Interviewer: The target is an RNA polymerase subunit H/Rpb5 C-terminal domain-containing protein from unclassified Candidatus Micrarchaeota: MSEKNSEPTVHILVPKMEVASATDVEALCSKHGISIENLPRIRVTDHALIPIGPKVGDIIKVFRQSPTTGDESLYYRLVVE

The starting antibody Fv, with heavy (HC) and light (LC) chains each numbered sequentially, is: VH: QVQLVQSGAEVKKPGSSVKVSCKASGGSISDGYISWVRQAPGQGLEWMGWIIPSSGTTNYAQKFQGRVIITADESSNTAYMELNSLKSEDTAVYYCAKRPIRFNPRLAYIRISARIIWGQGTMVTVSS VL: DIVLTQTPLSLPVSLGDQASISCRSSQSLLSPFGSYRLHWYLQKPGQSPKLLIYKASNRASGVPDRFSGSGSGTDFTLKISRVEAEDLGVYFCSQIDSDFRWTFGAGTKLELK

Co-folded model of the target and the binder:
Amino acid sequence: MSEKNSEPTVHILVPKMEVASATDVEALCSKHGISIENLPRIRVTDHALIPIGPKVGDIIKVFRQSPTTGDESLYYRLVVE
Amino acid sequence: QVQLVQSGAEVKKPGSSVKVSCKASGGSISDGYISWVRQAPGQGLEWMGWIIPSSGTTNYAQKFQGRVIITADESSNTAYMELNSLKSEDTAVYYCAKRPIRFNPRLAYIRISARIIWGQGTMVTVSS
Amino acid sequence: DIVLTQTPLSLPVSLGDQASISCRSSQSLLSPFGSYRLHWYLQKPGQSPKLLIYKASNRASGVPDRFSGSGSGTDFTLKISRVEAEDLGVYFCSQIDSDFRWTFGAGTKLELK
């Protein structure tokens, strides 16, 4: 499926994502004791990143929620090649 | 599960201060944030502020800025709310409420619970 | 801070009636997680508030299906299809924003005529 010619009509399968700010990254590292190099990765070519247009080295915030409990989960991913 | 037990009722004079405690049992006070909410007799709920016990970070409602101090002691598993310069309109039931937040460093996510756990409330009466 | 305006403030009913309570917010309650951060509580005398509906339309565990929530954006409604005696008390809408600042509606007292 070509990204330029057909956006998926099923947006409910793609969680909201945005590029983390410098403040978001600082809080992640200092308050939660995580190293950026240890973050799970996402490729810059991943189809979910098309609306965002990030560059390699960016950190992506991924917003999910549980349909059964309503708990909200905020995931972090490092953009790589 | 986690329960919040608050200190007992207090009677205070105008101009004094009160410090209400909120002790967690069955879980840690440090895996989320603690809010304080009050309710004057026959009236609605009013948020006062919160604390993240693990960092000591606080956020106060503008109405209480300068009069309220929220603290936490991780070693005793207890949060505190101190309200200074008491007036008769500060007569209310004071609640602590906890919202669990868990961080998973292996999977790099923060989980924010939809559930809020309430203490039983502490009546504070301000009268001459 | 987000203001929640609740109507009516008092709602007299007979048992078995349908009840409807409105909550309007000063700004959209849509979160980045894709849900509305509008919650409904019931408070009975001498008790702390108990969650009924979270994220506008989801019943909390153990809440009977006669309670339903709906709405989007800034306008939200709680409905009780058949009021029972145990439903009497004060209903609050509430929201917690992305900075965890918490605001409440003024409350609606559901009481017998």

Designer: Every structure and effect on binding here comes from computation, not experiment.

Interviewer: What does HC Y109F do?

Designer: The predicted effect is neutral, so the starting design remains the current lead. In CDR-H3, either ring rests against target Tyr75, suggesting the hydroxyl adds little.

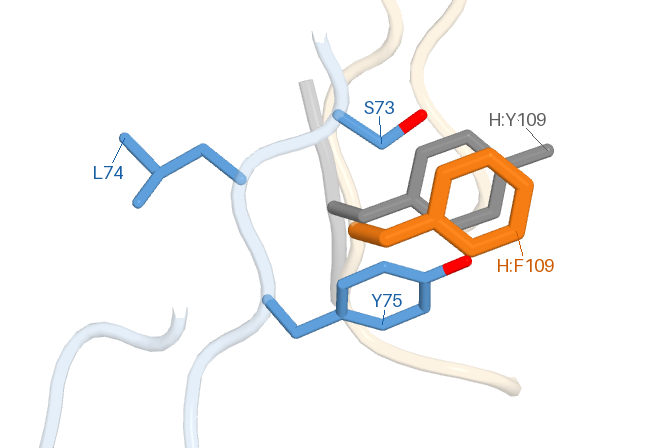
HC Y109F beside target Ser73, Leu74 and Tyr75, with the old side chain gray, the new one orange and target residues blue. In every panel, a dashed line is a polar contact in that particular model; the text counts only contacts that most of the models share.

Interviewer: And HC I112R?

Designer: It is disfavored by the calculation. Ile112, also in CDR-H3, makes a backbone-to-backbone hydrogen bond with target Glu72. Arginine might seem a natural partner for that acid, but the mutant's placement is too uncertain to explain the loss.

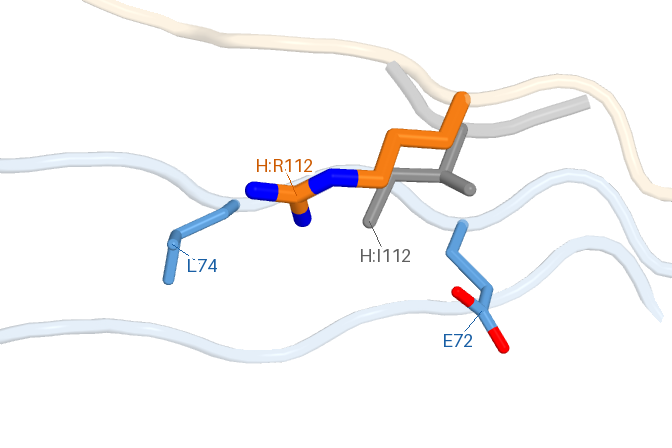
HC I112R with target Glu72 and Leu74.

Interviewer: What about HC L107F?

Designer: It is predicted to boost binding and becomes the current lead. Both leucine and phenylalanine only graze target Pro40, Tyr75 and Arg77, so the contacts don't explain the gain.

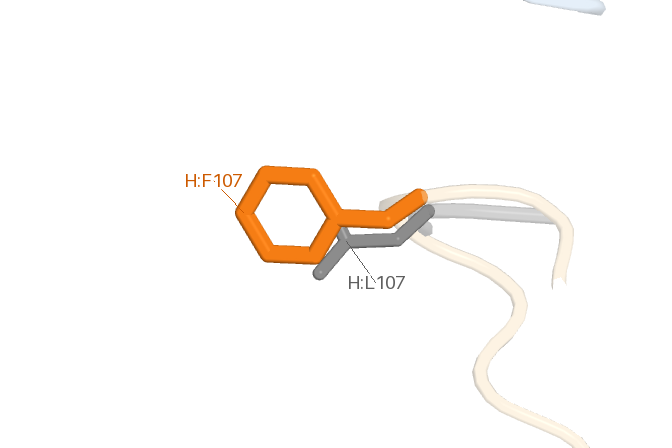
HC L107F, with no target residue near enough to draw.

Interviewer: How does HC Y109R fare?

Designer: The calculation favors it, so it joins the current lead. Arginine keeps the contact with target Tyr75 and also reaches Ser73, while HC Phe107 now settles against Tyr75. A long, flexible side chain may fit along this target strand better than a ring.

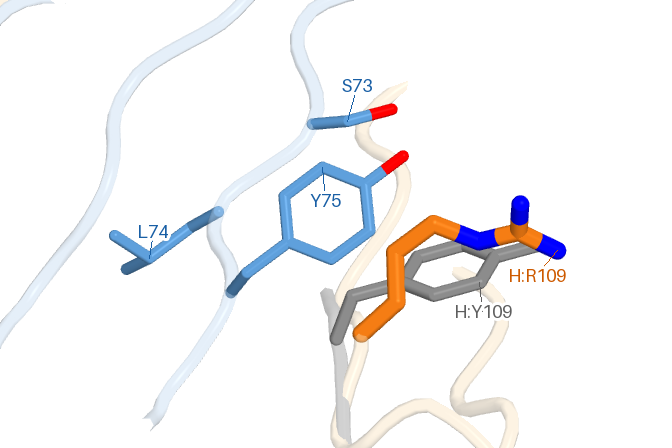
HC Y109R with target Ser73, Leu74 and Tyr75.

Interviewer: What happens with HC N104D?

Designer: Predicted binding is about the same, and the mutation is not kept. Neither residue has a lasting contact with the target, so the added charge presumably finds no partner.

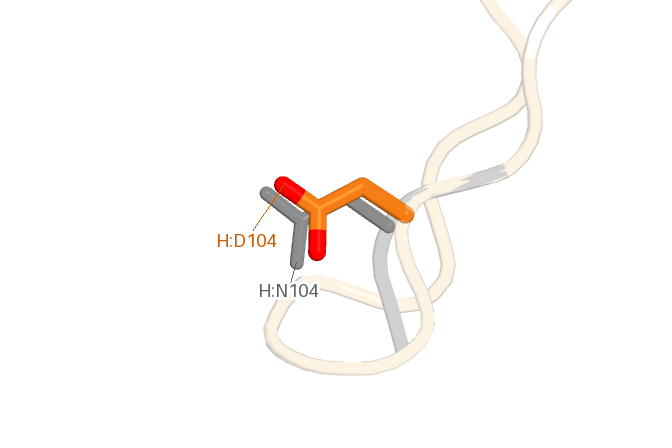
HC N104D, with no target residue within drawing range.

Interviewer: And HC R109F?

Designer: That is expected to hurt, so Arg109 stays. Phenylalanine still touches target Tyr75 but loses Ser73, and HC Phe107 loses its packing against Tyr75. This reverses what arginine brings, supporting the idea that reach and flexibility matter.

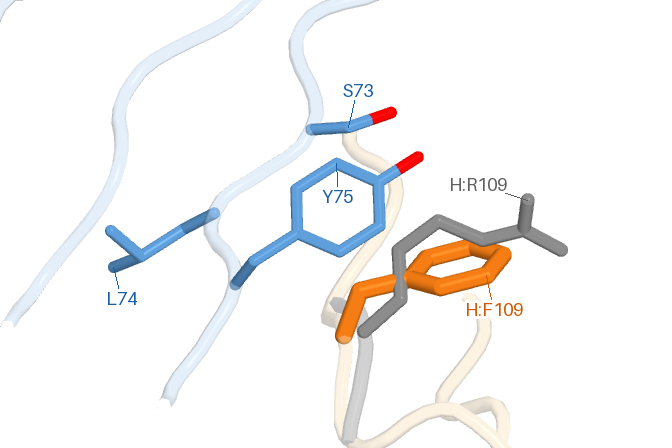
HC R109F with target Ser73, Leu74 and Tyr75.

Interviewer: What about HC F107L, HC I110T and LC S35Y together?

Designer: The predicted effect is strongly negative, and all are dropped. HC positions 107 and 110 keep their backbone hydrogen bonds to target Arg77 and Leu74, but lose their packing on Tyr75 and Tyr76, respectively. In CDR-L1, Tyr35 gives up serine's hydrogen bond to target Gln65, instead lying against Gln65 and Glu72 and hydrogen bonding to the latter.

Target Glu72 trades its salt bridge with LC Lys55 for one with HC Arg99, and LC Phe33 loses its backbone bond to Gln65. Reduced hydrophobic packing is a plausible cost, but no single mutation can be blamed.

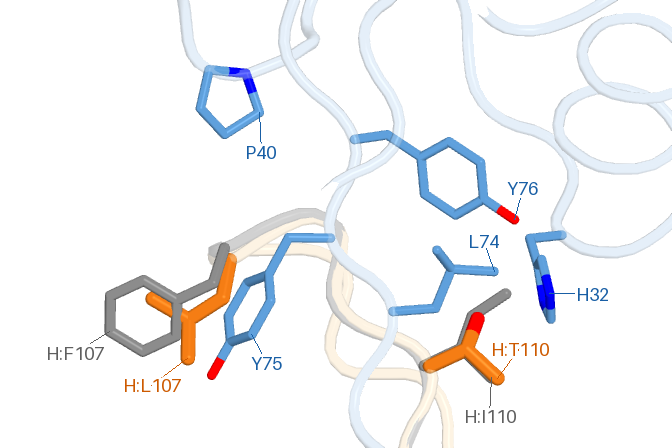
HC I110T and F107L with target His32, Pro40, Leu74, Tyr75 and Tyr76.

Interviewer: How about HC S55T, P100E and I112Y together?

Designer: This mutant is favored by the calculation and becomes the current lead. Position 55 in CDR-H2 and position 100 in CDR-H3 have no stable target contact before or after. Tyr112 preserves the backbone bond to target Glu72 and adds packing against it, while LC Ser35 gains a hydrogen bond to Glu72. The visible changes center on that glutamate, but the credit belongs to the set.

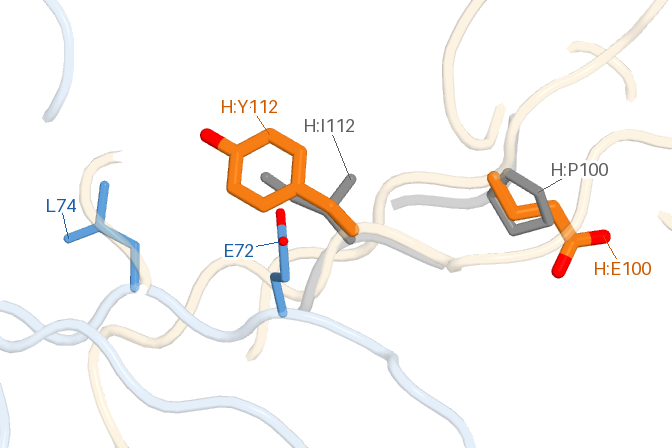
HC I112Y and P100E with target Glu72 and Leu74.

Interviewer: What comes of combining HC P105F, HC A108Y and LC K55N?

Designer: They are predicted to diminish binding and are not kept. Phe105 packs on target Ile34, which proline only brushes. Tyr108 spreads over target Ile34, Asn38, Leu39 and Pro40, but alanine's backbone bond to Tyr76 disappears.

In CDR-L2, Lys55 hydrogen bonds to target Gln65 and the Gly70 backbone and forms a salt bridge with Glu72, whereas the shorter, neutral asparagine hardly reaches the target. HC Arg99 and LC Arg37 pair with Glu72 instead, and LC Phe33 and Ser35 lose their hydrogen bonds. The added packing apparently fails to offset these losses.

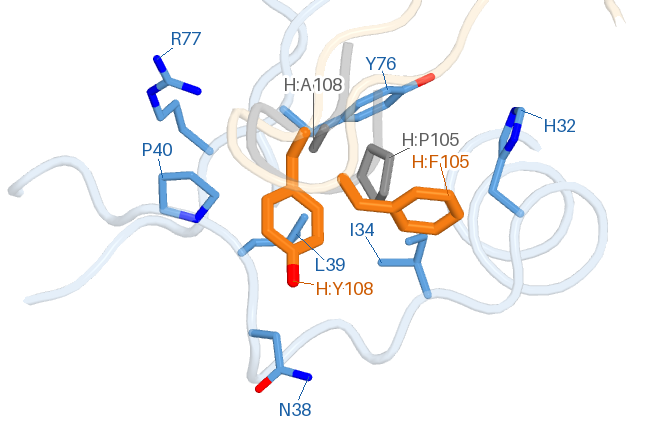
HC A108Y and P105F with target His32, Ile34, Asn38, Leu39, Pro40, Tyr76 and Arg77.

Interviewer: And HC R106K, HC R109Y and LC K55P together?

Designer: The calculation shows essentially no change, so the current lead stands. HC Lys106 loses arginine's faint contact with target Pro40, and HC Tyr109 keeps Tyr75 but not Ser73. LC Pro55 only rests on target Gly70, without lysine's polar bonds, and LC Phe33 and Ser35 again lose their hydrogen bonds.

LC Arg37 gains a salt bridge to target Glu72, which may compensate, though the contacts don't fully explain the tie. Neither LC Lys55 nor HC Arg109 appears indispensable in this combination.

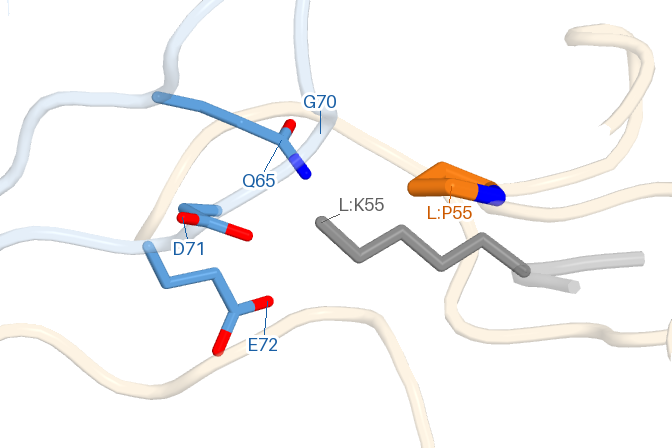
LC K55P with target Gln65, Gly70, Asp71 and Glu72.

Interviewer: What does HC R106Y do?

Designer: It is expected neither to help nor to hurt, and Arg106 remains. Both side chains just skim target Pro40, so their different chemistry probably counts for little.

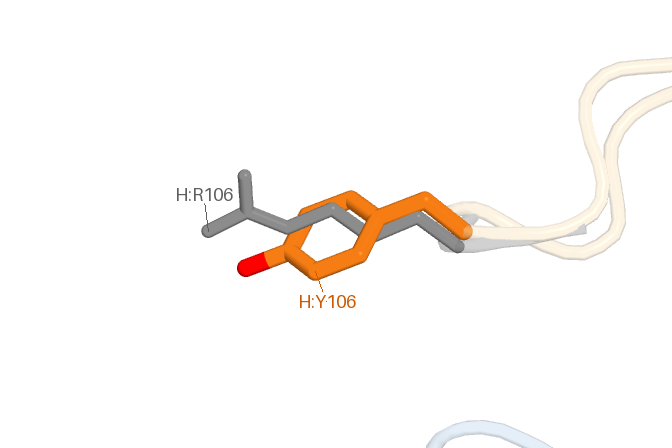
HC R106Y, with no target residue close enough to show.

Interviewer: And LC F33R?

Designer: The calculation strongly disfavors it, so Phe33 stays. This CDR-L1 residue nestles among target Phe63, Arg64, Gln65, Glu72, Ser73 and Leu74, with a backbone hydrogen bond to Gln65. Arginine retains only the Phe63 packing, although it forms a salt bridge with Glu72. LC Pro32 also loses target Phe63, and LC Ser35 loses Glu72. One charge pair seems a poor substitute for a well-seated ring.

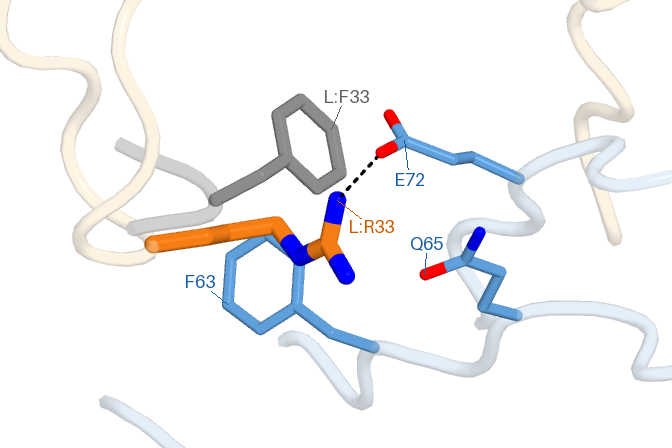
LC F33R with target Phe63, Gln65 and Glu72, the old binder overlaid on the new pose.

Interviewer: What about HC F103N, HC Y112H and LC F33L together?

Designer: Predicted binding falls sharply, and the current lead is unchanged. The mutant replaces HC Phe103, which covers target Leu28, His32 and Ile34, along with HC Tyr112 on Glu72 and the broadly packed LC Phe33. Losing packing at separate sites may unseat the antibody, but there is no reliable placement from which to read new contacts or assign blame.

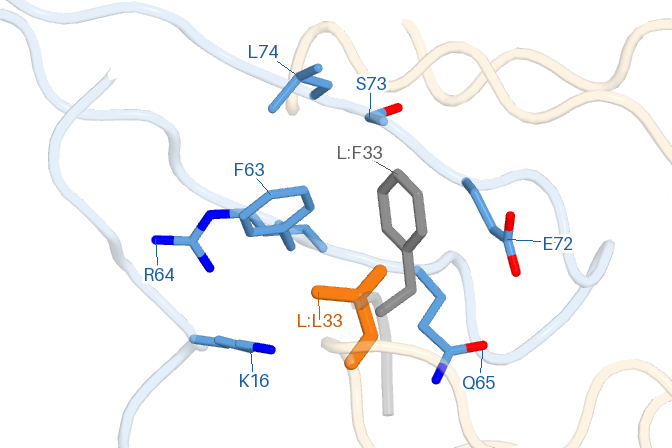
LC F33L, overlaid on the earlier design's pose, with target Lys16, Phe63, Arg64, Gln65, Glu72, Ser73 and Leu74.

Interviewer: How does HC Y112V fare?

Designer: The predicted effect is negligible, and Tyr112 is retained. Valine keeps the backbone bond to target Glu72 but not the packing. Glu72 also swaps its hydrogen bond from LC Ser35 for a salt bridge with LC Arg37. The ring thus seems optional, which cautions against crediting it alone for the earlier triple mutant's gain.

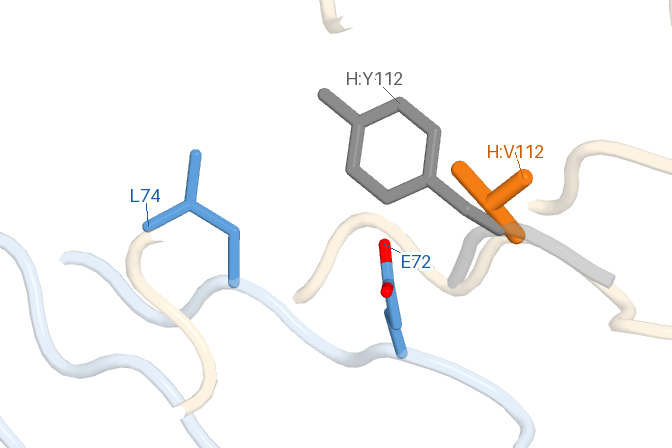
HC Y112V with target Glu72 and Leu74.

Interviewer: And HC R109M?

Designer: It leaves predicted binding about level, so Arg109 stays. Methionine lies against target Ser73 and Tyr75 just as arginine does. Since it is uncharged, length and flexibility probably matter more here than charge.

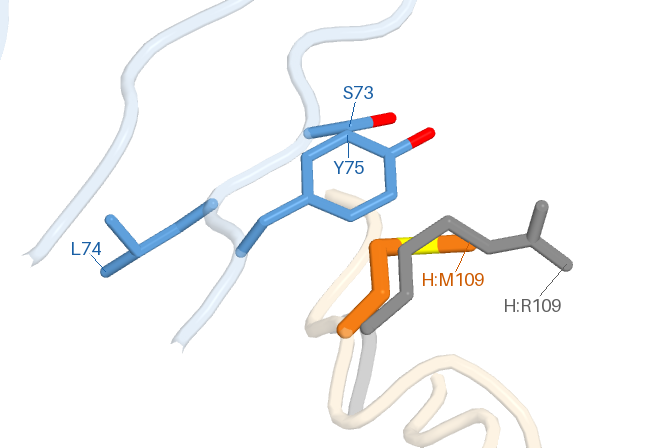
HC R109M with target Ser73, Leu74 and Tyr75.

Interviewer: Which design is best overall?

Designer: The current lead, carrying HC S55T, P100E, L107F, Y109R and I112Y. It is predicted to bind far better than the start, with a confidently modelled interface. Its sequence is: VH: QVQLVQSGAEVKKPGSSVKVSCKASGGSISDGYISWVRQAPGQGLEWMGWIIPSTGTTNYAQKFQGRVIITADESSNTAYMELNSLKSEDTAVYYCAKREIRFNPRFARIRYSARIIWGQGTMVTVSS VL: DIVLTQTPLSLPVSLGDQASISCRSSQSLLSPFGSYRLHWYLQKPGQSPKLLIYKASNRASGVPDRFSGSGSGTDFTLKISRVEAEDLGVYFCSQIDSDFRWTFGAGTKLELK

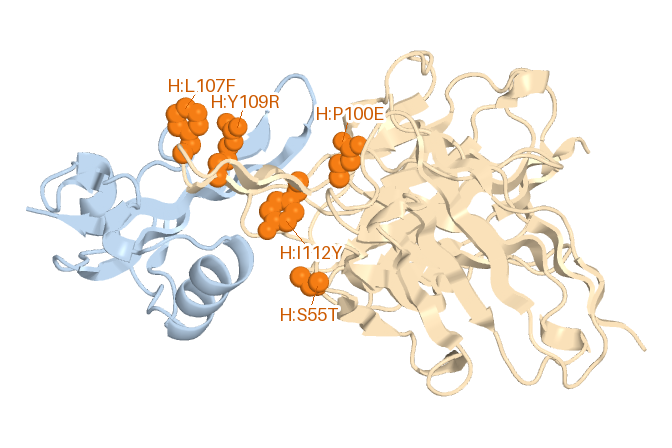
The whole final complex, with the target pale blue, the binder pale orange and side chains that differ from the start as orange spheres.

Interviewer: What does this target want from a binder?

Designer: The predictions favor a CDR-H3 running alongside a target strand, with HC Ala108, Ile110 and Tyr112 pairing backbones with target Tyr76, Leu74 and Glu72. They favor a long, flexible arginine or methionine at HC 109 and phenylalanine over leucine at HC 107. HC 112 accepts tyrosine or valine, while HC 104 and 106 tolerate the changes tried.

The clearest side-chain preference is LC Phe33, seated between target Phe63 and Leu74. Hydrophobic HC Phe103 and Ile110 also look worth keeping, though they change only in combinations. Target Glu72 takes a positive partner, LC Lys55 in the best design, but others can stand in.

The predictions argue against arginine at LC 33 or HC 112, phenylalanine at HC 109, and combinations that trade backbone hydrogen bonds for extra bulk.